The surface we are looking at belongs to a Bacteroidota protein containing the core domain of the adaptor ClpS. It is formed by a loop and two helices, where acidic side chains lie among aromatic and aliphatic ones.

Here is the target: MTNTKKNETKERKKNKDNSLANKLENNMLILHNDEVNTFEYVIDILIKVCGHNTEQAEQCAYITHYKGKCDIKKGSFEYLKVYKDDLINKGLNVTID

And here is our starting design, a 76-residue minibinder: MIIDVEPLLERVANSESFLPEIVESELEMLKAREDIDELERELVEELLEMVENGASKKEIREKAKELLERYREERQ

Here is the predicted structure of the unmutated complex.
């Protein structure tokens, strides 16, 4: 019973630490649809800037077009901010949630 | 985003890793448009039939190259 009680306390602490870590690293860079850029341009930029392969970029462009938006990269805010600024400079509509 | 016939053909003709199911969906969207011209409709329908019949990616790429050439020749 002592080991079970200790394990429960350790597990509860681990879960709380994982929840905090998820909040710090669980930001999402989101591409939003626009009426200016072509599929070809968006696909090319996702590959070159975000490191998507062609299949990922095609799926993301398709989802963005039909659903309005698509998640394109996950990470900390500071990590994603670099990508966001670059993508905005290249004419894409992106946000971090 | 904007979808047009020539950029789609160019991507398929030049890509090693396109997804046939995404290309099929894009072709269906183009086929449904009222504002593409007769040439564009012909090219879209030819490629779509090939994809629907289960052609290989290599065959689809080669057809896209042929269709892109036809598109550009007739637009000059």
């Amino acid at each position: 019973m002592t080991n079970t009680k200790k394990n429960e306390t350790k597990e509860r602490k681990k879960n709380k630490d994982n929840s905090l870590a998820n909040k710090l690293e669980n930001n999402m860079l989101i591409l939003h649809n626009d009426e200016v850029n072509t599929f070809e341009y968006v696909i090319d930029i996702l590959i070159k800037v975000c490191g998507h392969n062609t299949e990922q970029a095609e799926q993301c462009a398709y989802i963005t077009h039909y659903k309005g938006k698509c998640d394109i990269k996950k990470g900390s805010f500071e990590y994603l901010k670099v990508y966001k600024d670059d993508l905005i400079n290249k004419g894409l509509n992106v946000t971090i949630d | 985003m904007i979808i047009d016939v020539e950029p789609l053909l160019e991507r398929v003709a030049n890509s090693e890793s396109f997804l046939p199911e995404i290309v099929e969906s894009e072709l269906e969207m183009l086929k449904a448009r009222e504002d593409i011209d007769e040439l564009e409709r012909e090219l879209v329908e030819e490629l779509l039939e090939m994809v629907e019949n289960g052609a290989s990616k290599k065959e689809i790429r080669e057809k896209a190259k042929e269709l892109l050439e036809r598109y550009r020749e007739e637009r000059q």

The binder's N-terminus lies along the target's loop, Asn33 to Thr38, with binder Met1 nestled among target Phe39, Val42, Ala61, Thr64 and His65. The binder's first two helices and the loop between them cover the neighbouring helical surface. All structures and changes in binding here come from computation, not experiment.

## Trial 1: Ile3→Tyr

We begin with Ile3→Tyr, which gives a predicted loss against the starting design. In the binder's N-terminal loop, isoleucine rests on target Phe39. The tyrosine variant cannot be placed reliably, so crowding by the larger ring is only a guess.

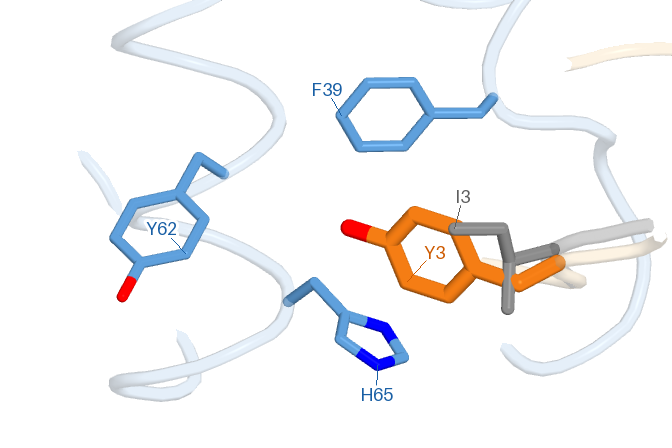
Ile3→Tyr beside target Phe39, Tyr62 and His65, with the old side chain gray, the new one orange and target residues blue. Each close-up shows one of several predicted models, with close polar atoms joined by dashes; only those that persist from model to model count as bonds in the text.

## Trial 2: Ile2→Leu

With Ile2→Leu, the modelled interaction gets weaker. Binder Ile2 touches target Glu35 and Val36 while its backbone hydrogen-bonds to those of Asn37 and Phe39. Leucine leaves the binding geometry uncertain; perhaps isoleucine's branch near the backbone helps hold this stretch extended.

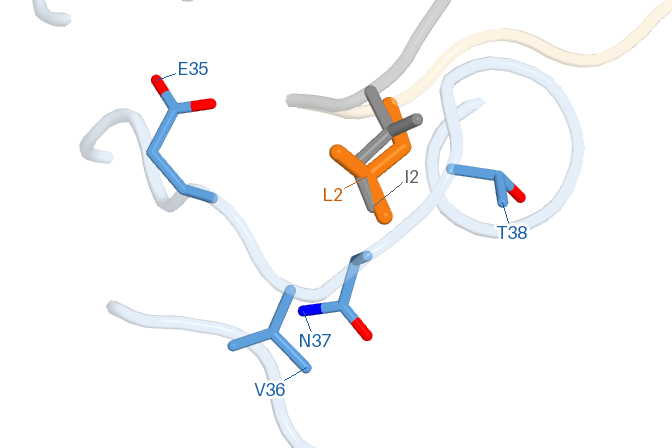
Ile2→Leu beside target Glu35, Val36, Asn37 and Thr38.

## Trial 3: Leu19→Met

Leu19→Met leaves predicted affinity about the same, so leucine stays. From the loop between the binder's helices, both residues touch target Glu55 and make a backbone hydrogen bond to Glu58. Methionine gives up contact with target Gln59, apparently at little cost.

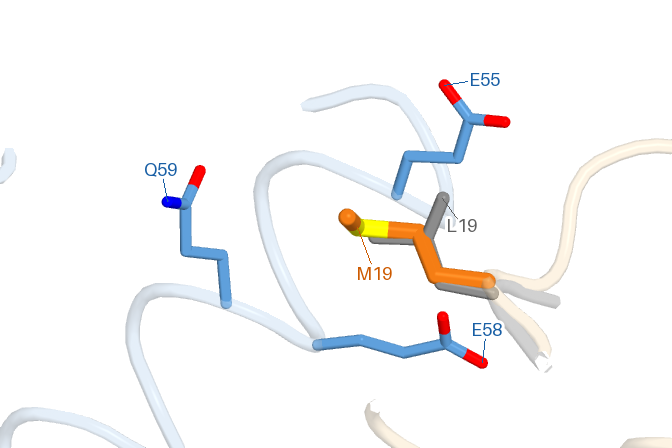
Leu19→Met with target Glu55, Glu58 and Gln59.

## Trial 4: Met29→Glu

Met29→Glu brings a large predicted gain. On the binder's second helix, methionine simply lies against target His65 and Tyr66. Glutamate still touches His65 and hydrogen-bonds to both, which suggests that these polar rings favor an acceptor as their neighbour. Binder Ile3 also reaches target His65, and binder Ile22 reaches target Phe39 and Gln59, although binder Arg11 loses its packing against target Glu58. This becomes the running best.

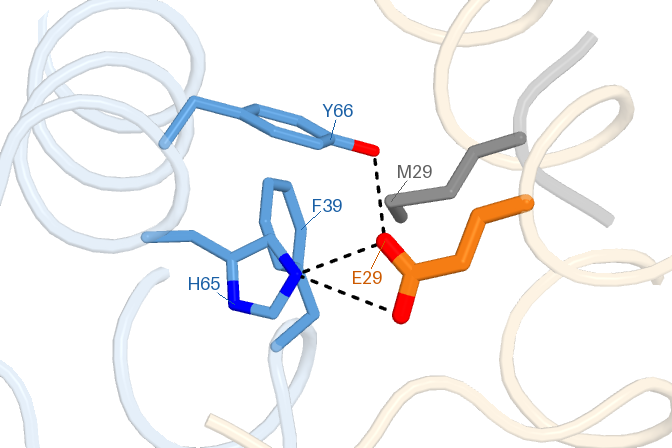
Met29→Glu with target Phe39, His65 and Tyr66.

## Trial 5: Ile3→Tyr

With Glu29 now in the binder, Ile3→Tyr is far inferior by the score. Isoleucine here sits against both target Phe39 and His65. Tyrosine yields no dependable arrangement, possibly because that space cannot take another ring.

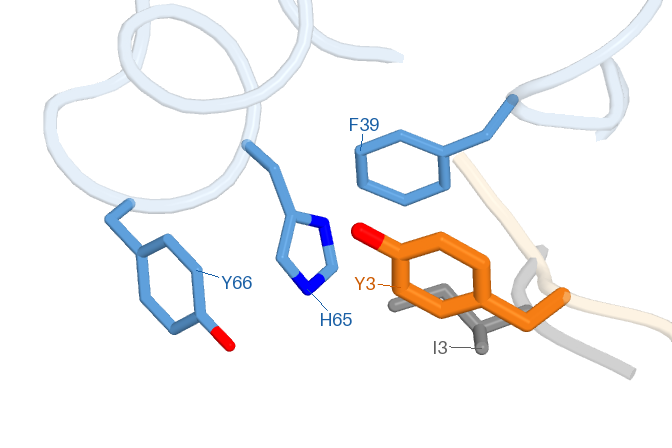
Ile3→Tyr near target Phe39, His65 and Tyr66.

## Trial 6: Phe18→Leu

Predicted affinity decreases with Phe18→Leu. In the binder's connecting loop, phenylalanine only grazes target Glu58, and leucine has no lasting contact. Yet binder Leu19 loses its backbone hydrogen bond to target Glu58, and binder Ile2 and Ile22 lose target Glu35 and Phe39, respectively. The ring may therefore support the binder's own shape.

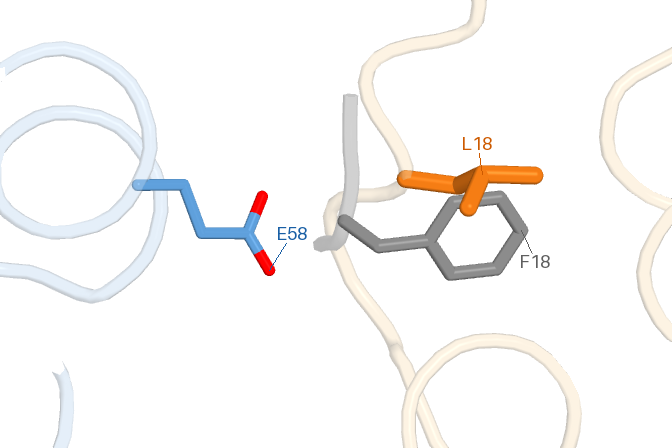
Phe18→Leu beside target Glu58.

## Trial 7: Glu26→Ala

Glu26→Ala produces a large predicted loss. This glutamate, on the binder's second helix, leans on target Phe39 but lies near the like-charged Glu40. Alanine removes the charge along with any steady contact, and binder Ile22 comes away from target Phe39, Glu58 and Gln59. The lost packing seems to outweigh any relief from repulsion.

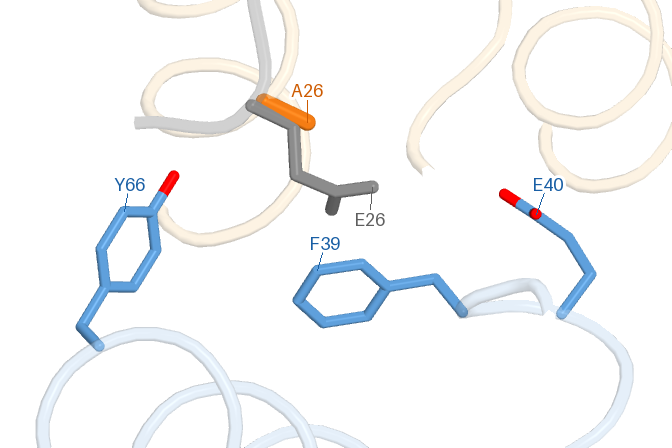
Glu26→Ala with target Phe39, Glu40 and Tyr66.

## Trial 8: Ser17→Asn

After Ser17→Asn, the modelled interaction is essentially unchanged, and serine is kept. Both small polar side chains merely brush target Thr54, Glu55 and Glu58 from the binder's connecting loop, so there is probably little to distinguish them.

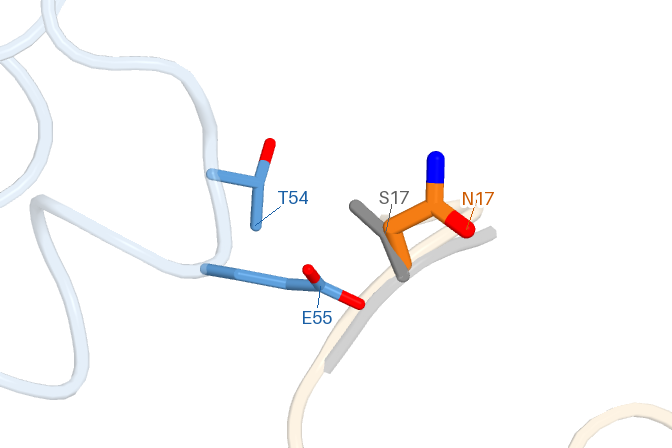
Ser17→Asn near target Thr54 and Glu55.

## Trial 9: Glu26→Asp

With Glu26→Asp, predicted affinity decreases sharply. Aspartate keeps the contact with target Phe39 and adds a hydrogen bond to Tyr66, while binder Arg11 also reaches target Phe39. These contacts do not explain the loss. Taken with alanine, the result suggests that glutamate's length matters.

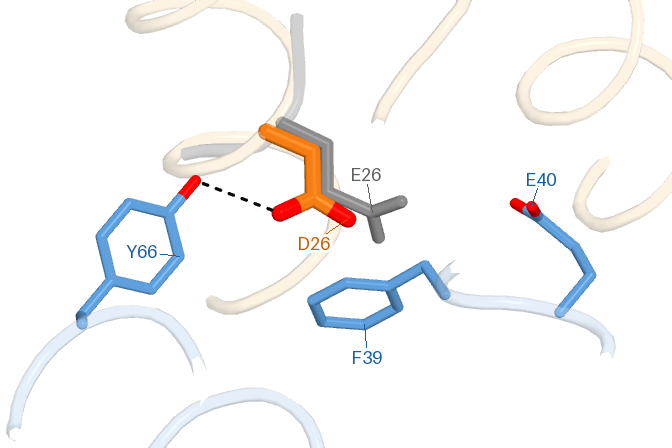
Glu26→Asp with target Phe39, Glu40 and Tyr66.

## Trial 10: Phe18→Arg

The swap Phe18→Arg makes the modelled interaction much weaker. Where phenylalanine hardly met target Glu58, arginine lies against it and forms a salt bridge. But binder Arg11 loses its own bridge to that glutamate and its contact with target Ile43, and binder Ile3 leaves target His65. Despite additions elsewhere, including a hydrogen bond from binder Ser25 to target Tyr62, the new arginine seems to displace a more useful partner. Losing the ring may also hurt, as with leucine.

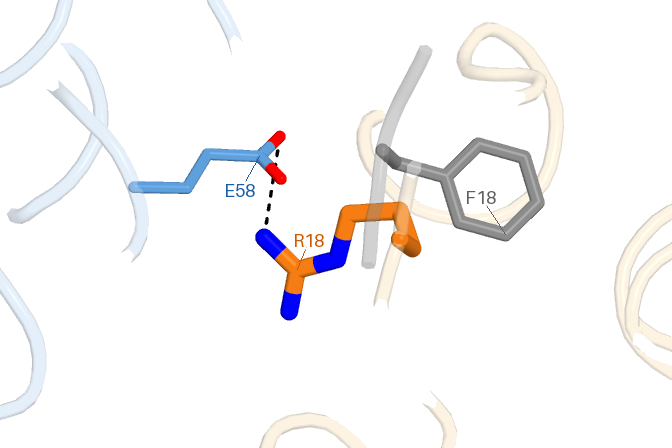
Phe18→Arg beside target Glu58.

## Trial 11: Ser17→Tyr

By the score, Ser17→Tyr is far inferior to the running best. Tyrosine presses against target Thr54 and Glu55, which serine only skimmed, but binder Glu26 now lies near the like-charged target Glu58. Making room for the ring may shift the binder unfavorably.

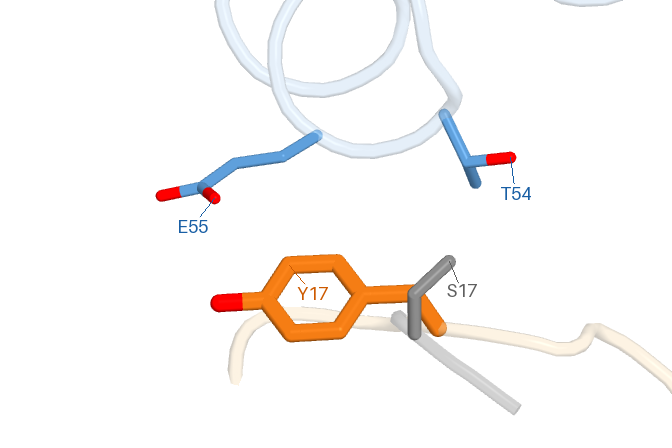
Ser17→Tyr near target Thr54 and Glu55.

## Trial 12: Arg11→Glu

Next is Arg11→Glu, a large predicted loss. From the binder's first helix, arginine lies against target Glu40 and Ile43 and forms salt bridges with Glu40 and Glu58. The variant has no trustworthy placement, but we would expect a negative charge between two glutamates to be repelled.

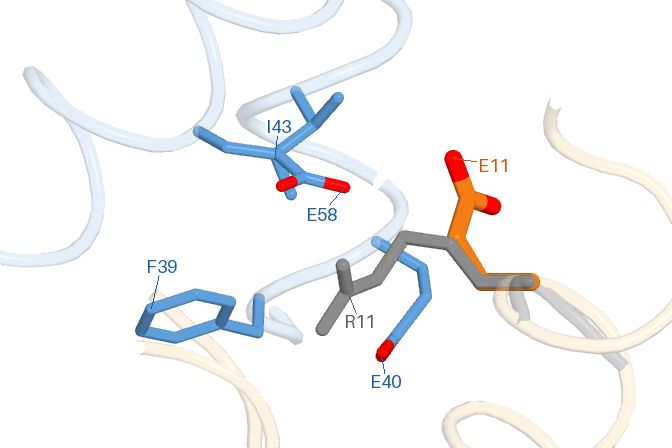
Arg11→Glu, with the variant laid onto the earlier design's pose, beside target Phe39, Glu40, Ile43 and Glu58.

## Trial 13: Ile3→Met

Ile3→Met decreases predicted affinity. Methionine keeps isoleucine's contacts with target Phe39 and His65 and extends to Tyr66, while binder Ser25 loses its contact with that tyrosine. Together with the tyrosine trials, this suggests that the position prefers a compact, branched side chain.

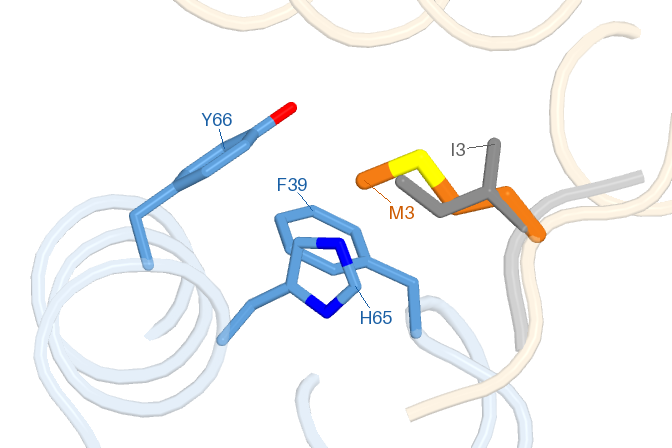
Ile3→Met with target Phe39, His65 and Tyr66.

## Trial 14: Ile2→Thr

The modelled interaction weakens with Ile2→Thr. Threonine preserves the backbone hydrogen bonds to target Asn37 and Phe39 but loses isoleucine's packing against Glu35, Val36 and Thr38. Threonine has the same branching and leucine the same hydrophobic bulk; the position appears to need both.

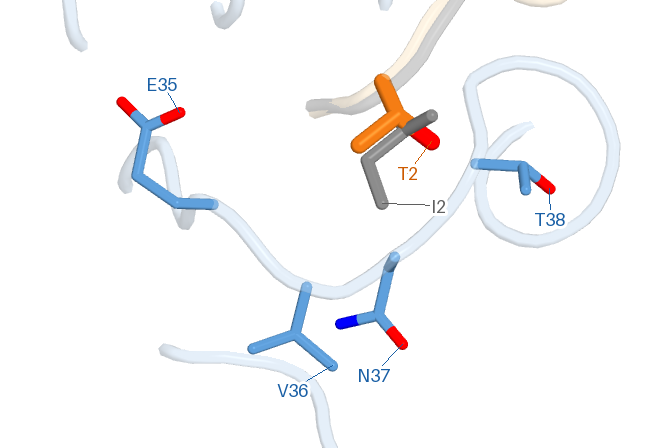
Ile2→Thr beside target Glu35, Val36, Asn37 and Thr38.

## Trial 15: Pro7→Leu

With Pro7→Leu, predicted affinity increases. Proline, in the binder's first helix, touches target Glu40, whereas leucine covers Thr38 as well. Its longer reach, and perhaps its greater ease in a helix, seem to outweigh the contacts lost between binder Ile3 and target His65 and between binder Ile22 and target Phe39. Leu7 joins Glu29 in the running best.

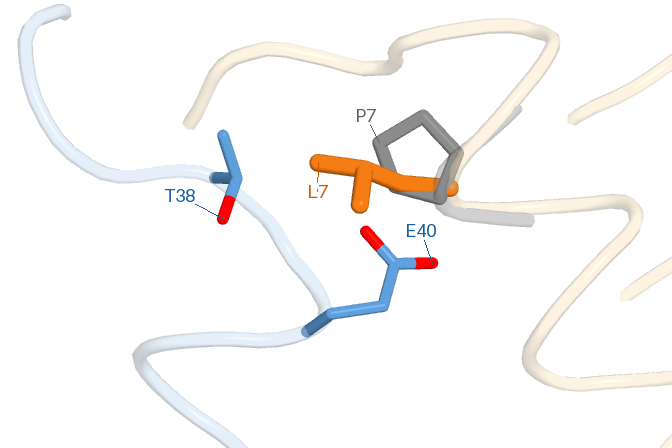
Pro7→Leu with target Thr38 and Glu40.

## Trial 16: Ile3→Tyr

On this new background, Ile3→Tyr gives a large predicted loss. Isoleucine now touches only target Phe39, yet the tyrosine variant again cannot be positioned with certainty. The poor fit seems to persist across backgrounds.

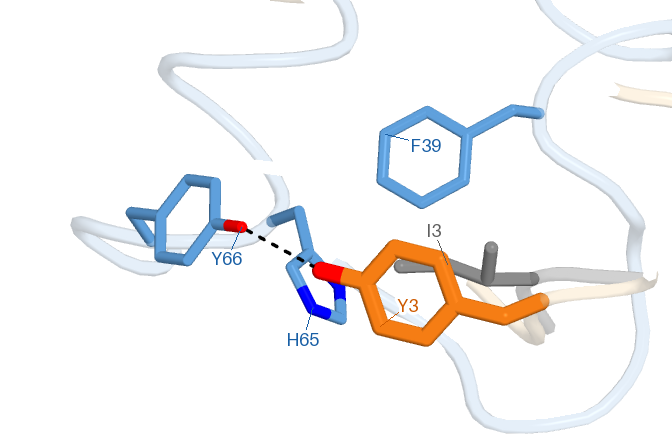
Ile3→Tyr near target Phe39, His65 and Tyr66.

## Trial 17: Leu19→Ser

Leu19→Ser is about level by the score and is not carried forward. Serine gives up leucine's contacts with target Glu55 and Gln59, and binder Ser25 leaves target Tyr62. The backbone hydrogen bond to target Glu58 survives, as it does with methionine, and may matter more than the side chain.

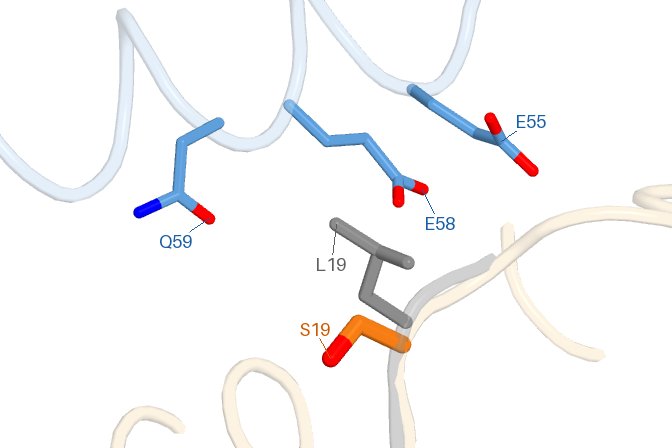
Leu19→Ser with target Glu55, Glu58 and Gln59.

## Trial 18: Leu8→Thr

With Leu8→Thr, the modelled interaction gets much weaker. Leucine scarcely reaches target Glu40, and threonine makes no consistent contact. However, binder Leu7 loses its packing and binder Arg11 its salt bridge with that glutamate, and binder Ile2 loses its backbone hydrogen bond to target Phe39. Threonine, which suits helices less well, may unsettle the first helix and the N-terminal loop before it.

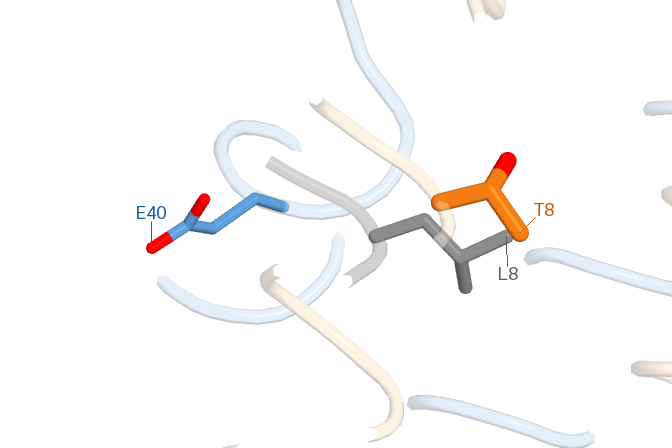
Leu8→Thr beside target Glu40.

The best design overall carries Pro7→Leu/Met29→Glu. It shows a large predicted gain over the start, and its interface is modelled with confidence.

Here is its sequence: MIIDVELLLERVANSESFLPEIVESELEELKAREDIDELERELVEELLEMVENGASKKEIREKAKELLERYREERQ

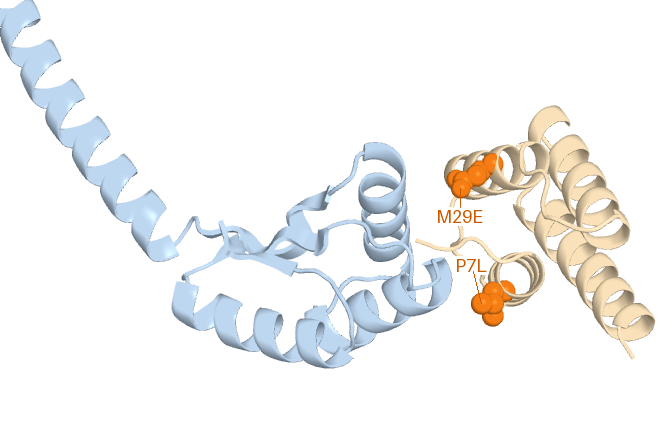
The whole final complex, with the target pale blue, the binder pale orange and the side chains from Pro7→Leu/Met29→Glu as orange spheres.

So what does this target want? The predictions favor an N-terminus that pairs its backbone with the target's loop. Binder Met1 makes extensive contacts there, though it is never varied. At binder positions 2 and 3 they favor isoleucine, over leucine or threonine at the first and over methionine or tyrosine at the second.

On the binder's helices, they favor leucine at 7 to cover target Thr38 and Glu40, arginine at 11 to bridge target Glu40 and Glu58, glutamate at 26 against target Phe39, and glutamate at 29 to hydrogen-bond with target His65 and Tyr66. Binder Leu8 and Phe18 appear to be supports worth keeping, despite hardly meeting the target. Binder position 19 tolerates methionine or serine, with its backbone hydrogen bond intact, and 17 suits a small polar residue. The predictions argue against reversing the binder's charge at 11, adding a rival arginine at 18, shortening the side chain at 26, or putting a bulky ring at 3 or 17.